# A nanobody against Wag31

A histidine in a loop of the mycobacterial cell wall synthesis protein Wag31 sits at the heart of this site, with the nanobody's CDR3 gathered around it. All structures and outcomes here are computed predictions, and none has been measured.

Target sequence: MGDGELTAEDLRNVTFEKPPWGKRGYDEKSVQDFVALAARRLDGRGHLSAEDVRAVRFNKPPFGKRGFDEQQVDALLDDIAAAIADLDA

Starting nanobody: QVQLVESGGSLVQPGGSLRLSCAASGRGLIPRAMGWFRQAPGKEREFVAAISLSSGSTNYADSAKGRFTLSRDNTKNTVYLQMNSLKPDDTAVYYCAANVVRLLVGDPEDYIYWGQGTQVTVSS

Folding the sequences together gives this model.
């Protein structure tokens, strides 16, 4: 049985590319901190909800840093919100 | 990275009062709530109180109700814990913490950022 369900281990191993040329993405540390919180939730710890995931906001990276690609991060956030909603259902 | 800096920890006599403060600074996730935990020697970390930074709603542990008041100053990104009628059992390191979770349950797993702690000692 194939299980495409997102897991905490998937989140611990996730990587993001830099944004397209000429663009600045999301601050790397902020994204990493949030993904770690989401991994705790997928392991059954804490109370992070799908609504919390949809409401999260990331700063732009510091000057001289490009950060993580916004589209890739946003896509993962959608997957995280769906996975958490399934846990809460 | 968000930094939380606690202050106000001190030695006080039983029945005394202290005001702890915690200022948030730096870049990172924008916290939705801030709160206080404490840890006495040889004991597990214990929830004290949390406050929503948007609504001002609070959640207090039973041990804090009626004696401690948590408030916020959003213009300074600071929360304050007013502790009255202090008892020797209140002796602990008090840690400020911040989260992005809307529910104010006293679960440390909801908190992303933690301060280094401030010592409160209530001598008997």
């Amino acid at each position: 049985m194939g299980d495409g369900e997102l897991t905490a281990e998937d989140l611990r191993n996730v990587t993001f590319e830099k944004p397209p040329w000429g663009k600045r993405g999301y601050d790397e540390k902020s994204v990493q901190d949030f993904v770690a919180l989401a991994a705790r939730r997928l392991d059954g710890r804490g109370h992070l909800s799908a609504e919390d995931v949809r409401a999260v906001r990331f700063n732009k990276p510091p000057f001289g840093k490009r950060g993580f690609d916004e589209q890739q991060v946003d896509a993962l956030l959608d997957d995280i919100a769906a996975a958490i909603a399934d846990l809460d259902a | 990275q968000v930094q939380l800096v606690e202050s106000g920890g001190s030695l006080v006599q039983p029945g005394g009062s202290l005001r702890l403060s915690c200022a948030a600074s730096g870049r990172g996730l924008i916290p939705r709530a801030m709160g206080w935990f404490r840890q006495a020697p040889g004991k597990e970390r214990e929830f004290v109180a949390a406050i929503s930074l948007s609504s001002g709603s609070t959640n207090y542990a039973d041990s804090a109700k009626g004696r401690f008041t948590l408030s916020r100053d959003n213009t300074k990104n600071t929360v304050y814990l007013q502790m009255n009628s202090l008892k020797p059992d209140d002796t602990a390191v008090y840690y400020c913490a911040a989260n992005v979770v809307r529910l104010l349950v006293g679960d440390p797993e909801d908190y992303i950022y933690w301060g280094q702690g401030t010592q409160v000692t209530v001598s008997s």

Numbering is sequential along each chain and follows no antibody scheme. The histidine is target H47, flanked by a basic patch (R40, R45), an acidic patch (E51, D52) and a helix face (D33, F34, L37). Every mutation is in the binder, and each trial modifies the running best, initially the starting nanobody.

## The CDR1 and CDR3 footprint

In trial 1, G28W+V101L+Y111H+Y113R scores far below the starting design. The original residues reach across the site: V101 rests against target H47 and L48, while G28, Y111 and Y113 hydrogen-bond to target N59, R40 and D33, respectively. The variant cannot be placed reliably, so which contacts suffer is unknown.

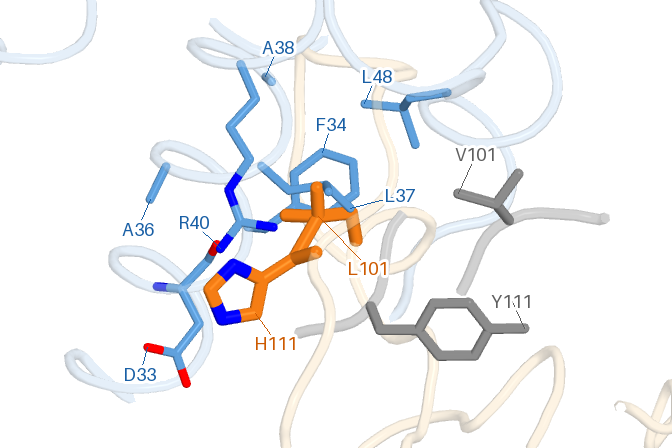
V101L and Y111H, overlaid on the earlier pose near target L37, R40 and L48, with old side chains gray, new ones orange and target residues blue. These views use one predicted model apiece and draw its polar contacts as dashes; the description keeps to bonds found in a majority of the models.

Trial 2, R32Y+V101K, is predicted to be highly damaging. It removes the arginine that forms a salt bridge with target D52 and puts a charge where valine meets target H47 and L48. Either could be costly, but there is no dependable pose to check.

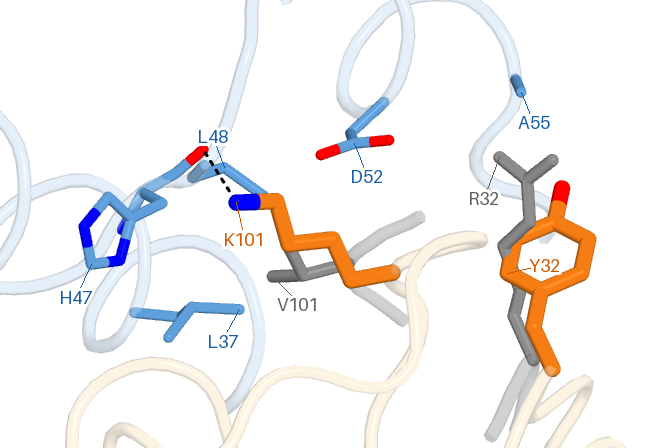
V101K and R32Y with target H47, L48 and D52.

G28V+R102S+I112V, in trial 3, is expected to hurt greatly. Serine loses the arginine's salt bridge to target E51 and its backbone hydrogen bond to D52, while binder L29 and V101 slip away from target F34 and H47. These losses plausibly outweigh the new packing of V28 against target D27 and P62. Binder V112 keeps the isoleucine's partners.

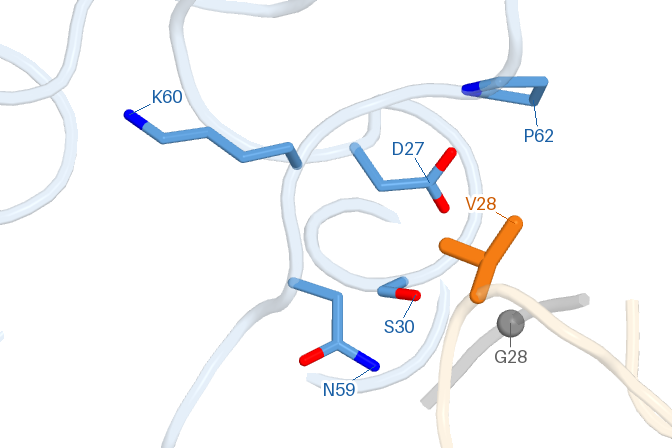
G28V near target D27, N59 and P62, with the old binder overlaid on the new pose.

Trial 4 combines L29T+R32Y+V101W and scores far below the running best. Threonine offers less hydrophobic surface than the leucine lying against target F34 and F58, tryptophan may crowd target H47, and tyrosine cannot replace the salt bridge. Without a trustworthy pose, these explanations remain inferences.

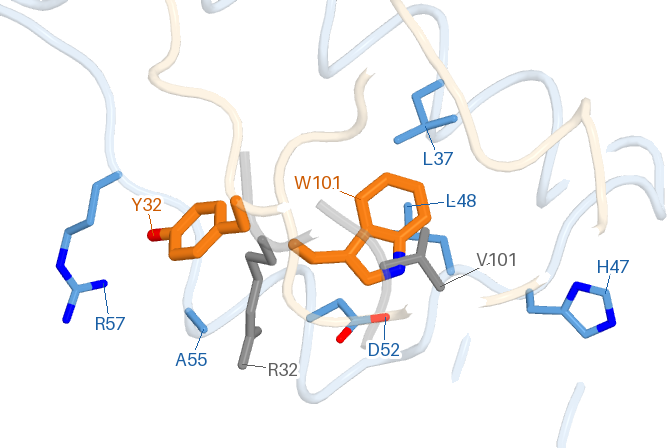
V101W and R32Y beside target H47, L48, D52 and A55.

For trial 5, R27L+L29F+V100Y+Y113R is predicted to be strongly deleterious. Binder L29 and V100 both touch target F34, and two aromatic replacements may be more than that space can hold. The tyrosine bonded to target D33 also goes. The new arrangement is unresolved.

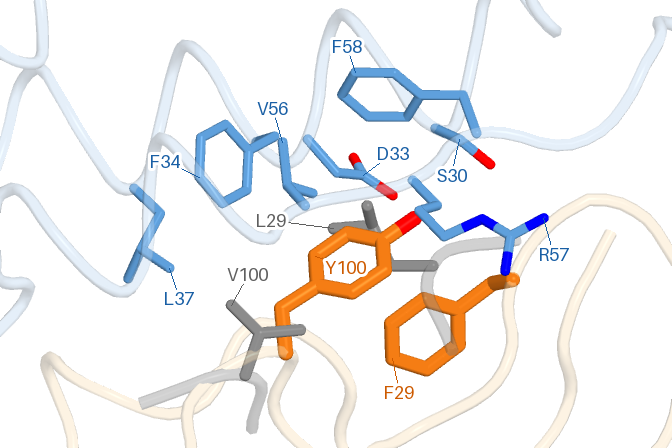
V100Y and L29F around target D33, F34 and F58.

Trial 6 makes G28H+L29M+V101W, which is expected to hurt badly. It replaces a flexible glycine whose backbone bonds to target N59 and reshapes the side chains facing target F34 and H47. No reliable complex emerges, so the cause stays open.

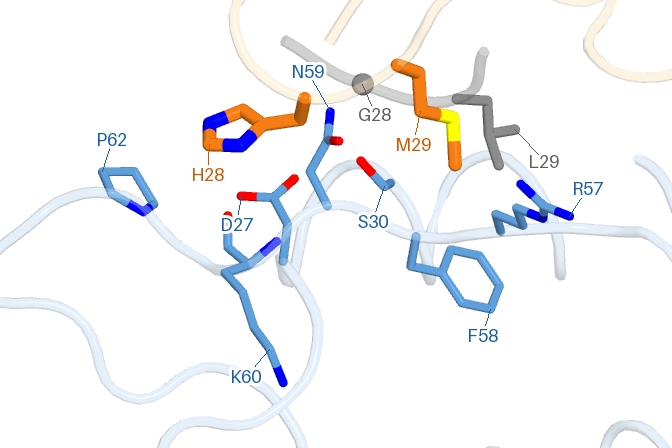
L29M and G28H, overlaid on the earlier pose near target S30, F58 and N59.

## The charged patches around target H47

In trial 7, I30R+V101L+E109D scores above the starting design. Leucine keeps the valine's contacts with target H47 and L48 and extends to D52, perhaps filling the space better. The shorter aspartate retains the salt bridge to target R45 and the backbone bond to R40, but not the R40 salt bridge. Binder R30 has no stable partner, and binder L103 leaves target H47. All three mutations carry forward, with their individual shares unknown.

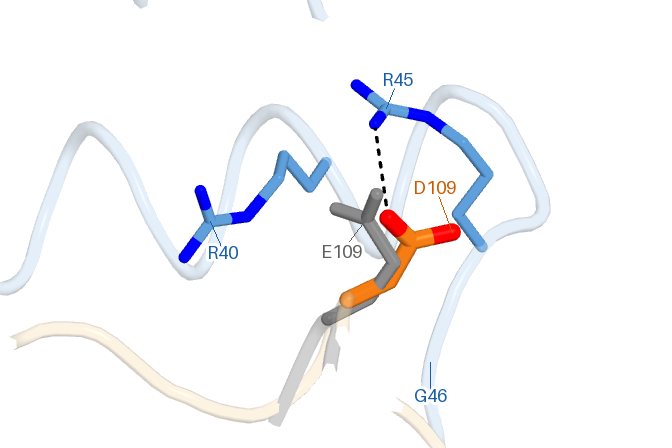
E109D with target R40, R45 and G46.

R32K+N99T, in trial 8, is predicted to be beneficial. Binder R32 no longer holds a steady contact in the running best, and lysine only grazes target A55. Neither asparagine nor threonine at binder position 99 engages the target consistently. The contacts do not explain the gain, but both mutations are kept.

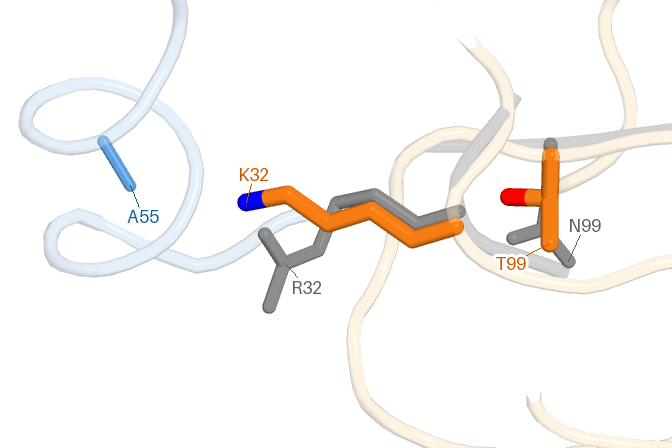
R32K and N99T with target A55.

Trial 9, D109L+I112V+Y113P, scores below the running best. Leucine still touches target R45 but brings no charge to the basic patch, and binder positions 109 and 111 both lose their backbone bonds to target R40. Valine meets target D33 instead of L37, and proline gives up the tyrosine's hydrogen bond to D33. New CDR1 bonds to target S30 and N59 apparently do not compensate, and binder R27 now lies near the like-charged target R24.

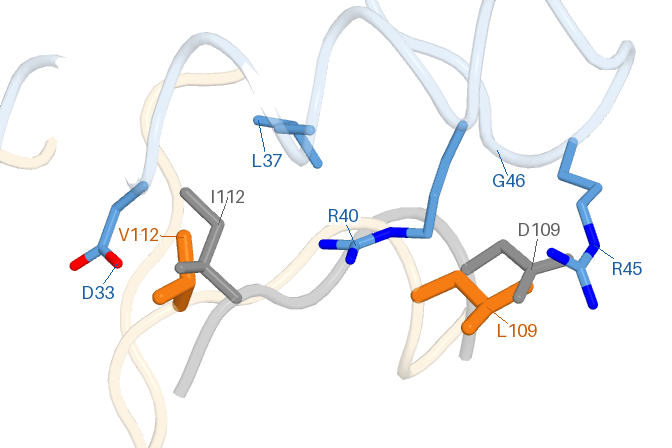
D109L and I112V with target D33, L37, R40 and R45.

Trial 10 introduces R27Y+L29F+R102Y+D110W and is predicted to be severely damaging. Binder D110 normally nestles against target G46 and hydrogen-bonds to both the backbone and side chain of H47, a role tryptophan is unlikely to fill. With other aromatics arriving together and no credible pose, the blame cannot be assigned.

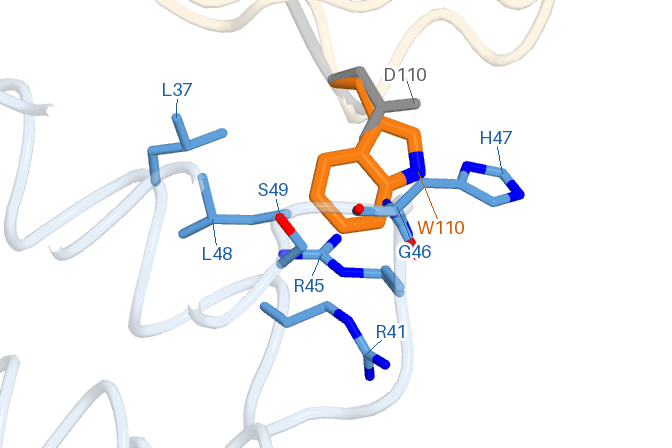
D110W, overlaid on the earlier pose near target R45, G46 and H47.

In trial 11, L53F+R102L+L103V+V105G is predicted to be advantageous. Leucine at binder position 102 trades the salt bridge with target E51 for packing against E51 and D52, and preserves the backbone bond to D52. This suggests that the acidic patch does not require a positive partner. Binder F53, V103 and G105 make no lasting contacts, so the packing of V105 against target H47 is gone. Elsewhere, binder L29 gains a backbone bond to target S30, and binder K32 settles against target A55. The whole set joins the running best.

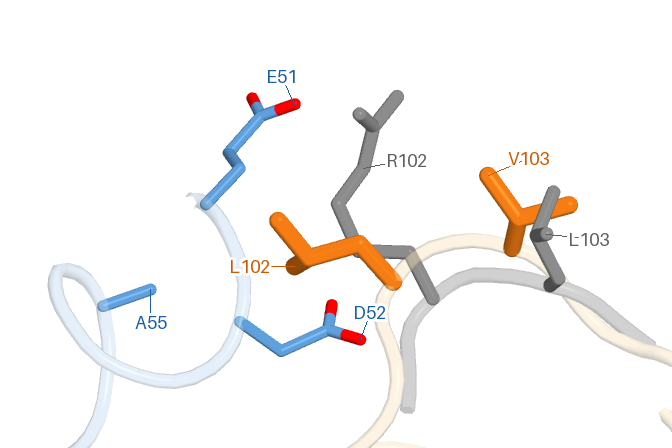
R102L and L103V with target E51, D52 and A55.

R30I+L101F+L102F+D109E, in trial 12, scores far below the running best. Binder F101 additionally reaches target L37, and E109 adds a salt bridge to target R40, but F102 loses the backbone bond to target D52. Binder L29 loses its bond to target S30, while K32 and V100 lift away from target A55 and F34. The larger rings may disturb the seating of both loops.

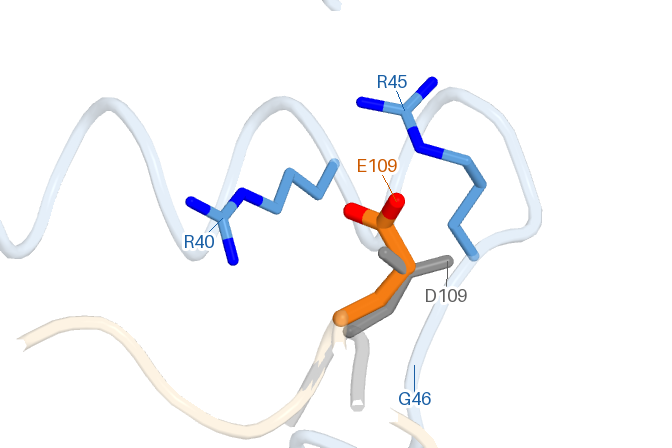
D109E beside target R40, R45 and G46.

## The helix face and its neighbors

Trial 13, L29V+K32P+V100T, is expected to hurt substantially. Valine loses the leucine's hold on target S30, F34 and F58 and merely brushes R57 and N59. Threonine makes only glancing contact with target F34, and proline leaves target A55. A shorter side chain and a more polar one probably cover the target's phenylalanines poorly, though proline could also distort CDR1.

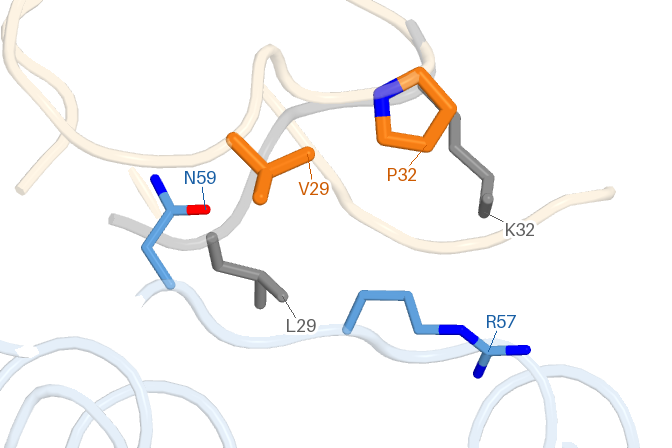
L29V and K32P near target R57 and N59, with the old binder overlaid on the new pose.

Trial 14 restores two starting residues through L101V+D109E and is predicted to be deleterious. Glutamate regains the salt bridge to target R40, but valine no longer reaches target D52, and binder K32 and L102 lose their packing with target A55 and E51. This supports L101 and D109 as a pair, and suggests that an extra salt bridge need not make up for looser packing.

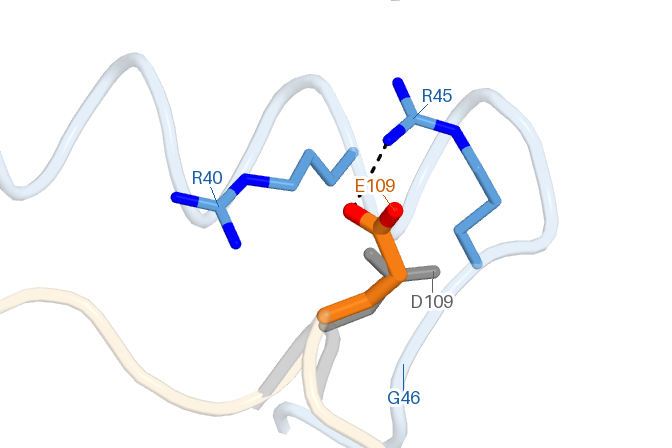
D109E with target R40 and R45.

In trial 15, L102F+Y113T scores far below the running best. Phenylalanine retains the leucine's contacts and adds target A55, which binder K32 stops touching. Threonine loses both the packing and the hydrogen bond that tyrosine makes with target D33. That loss is a plausible cause, although the ring at position 102 may contribute.

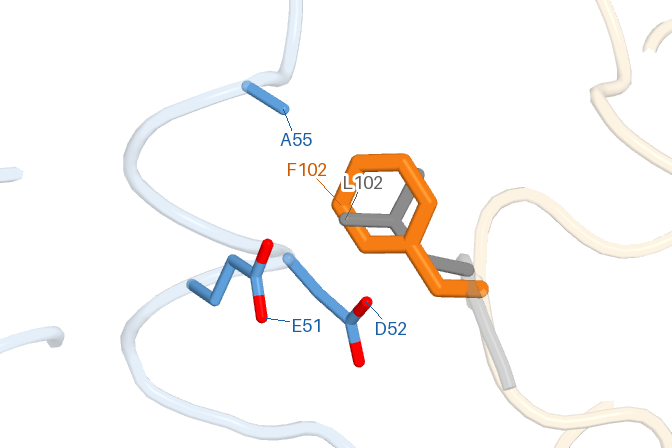
L102F with target E51, D52 and A55.

L29F+L101V+L102P, in trial 16, is predicted to be very damaging. Proline constrains the backbone and removes its amide hydrogen at a position that bonds to target D52. Valine shortens the neighboring side chain, and phenylalanine adds bulk near target F34. The pose is too uncertain to separate these possibilities.

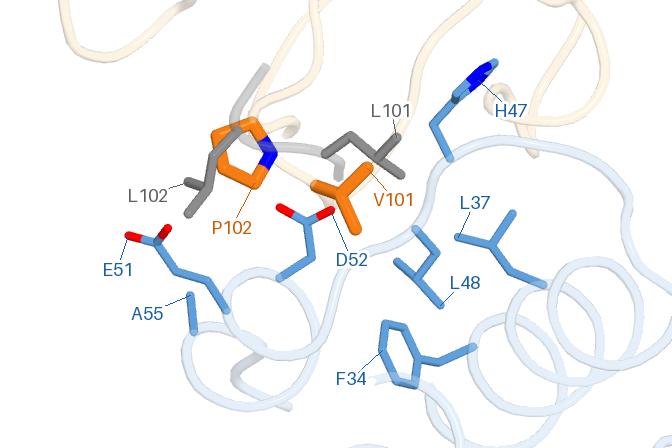
L101V and L102P, overlaid on the earlier pose near target H47, L48, E51 and D52.

Trial 17 applies L29I+L102N+D110N+Y113N and is expected to hurt severely. Binder N110 preserves the aspartate's bonds to target H47, but N102 and N113 only skim target D52 and D33. Isoleucine stays against target F34 and F58 and adds V56, yet loses the backbone bond to S30. Binder I112 also shifts from target L37 to D33. Together these changes seem to outweigh a new salt bridge between binder D109 and target R40.

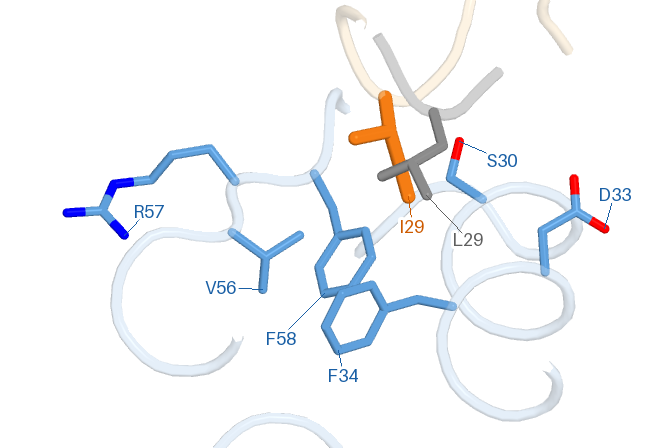
L29I among target S30, F34, V56 and F58.

In trial 18, G28A+P108T+Y111R+Y113H scores far below the running best. Binder G28, Y111 and Y113 had hydrogen bonds to target S30, R40 and D33, respectively. Replacing glycine and proline may alter the loop shapes, and arginine could be repelled by target R40, but no dependable pose confirms this.

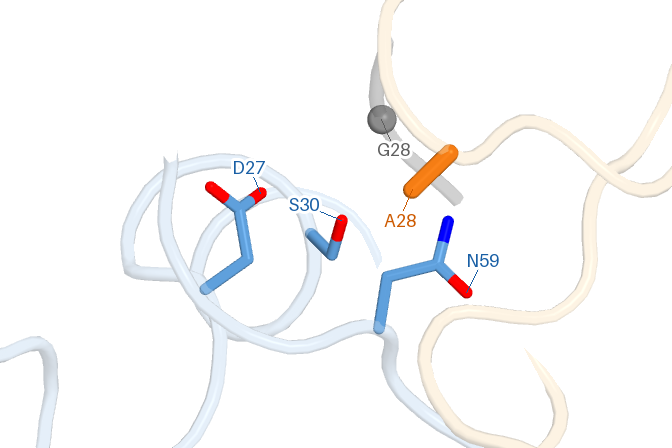
G28A, overlaid on the earlier pose near target D27, S30 and N59.

## The whole interface

The overall best is the design from trial 11, carrying I30R+R32K+L53F+N99T+V101L+R102L+L103V+V105G+E109D. It scores far above the starting nanobody, and its interface is predicted with confidence.

Final sequence: QVQLVESGGSLVQPGGSLRLSCAASGRGLRPKAMGWFRQAPGKEREFVAAISFSSGSTNYADSAKGRFTLSRDNTKNTVYLQMNSLKPDDTAVYYCAATVLLVLGGDPDDYIYWGQGTQVTVSS

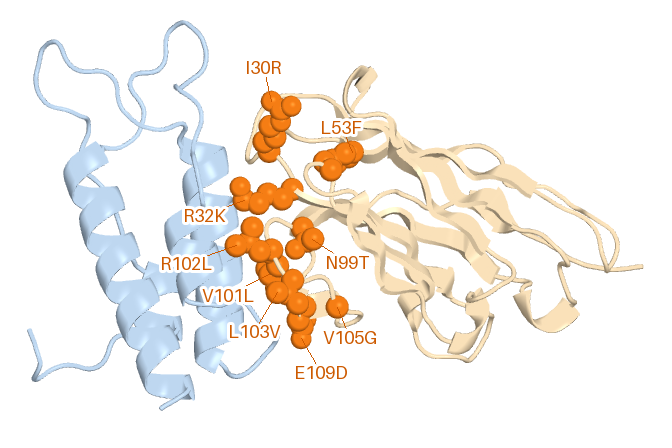
The final complex, with the target pale blue, the binder pale orange and side chains that differ from the start shown as orange spheres.

The predictions favor moderately sized aliphatic side chains at the binder's main packing positions: L29 against target F34 and F58, V100 against F34, L101 across H47, L48 and D52, and L102 along E51 and D52 with its backbone bond intact. Binder I112 covers target L37.

Around that packing, they favor well-placed polar groups. Binder D109 faces target R40 and R45, binder D110 hydrogen-bonds to target H47, and binder Y113 reaches target D33. Backbone bonds from binder G28 and L29 to target S30, and from D109 and Y111 to target R40, complete the interface.

The predictions argue against aromatic bulk at binder positions 29 and 100 to 102, small polar residues at 102, and replacement of G28, L29 or Y113. Every variant with such a change scores below the running best, although always alongside other mutations. Across these trials, close packing and preserved backbone hydrogen bonds appear to be a better guide than added salt bridges.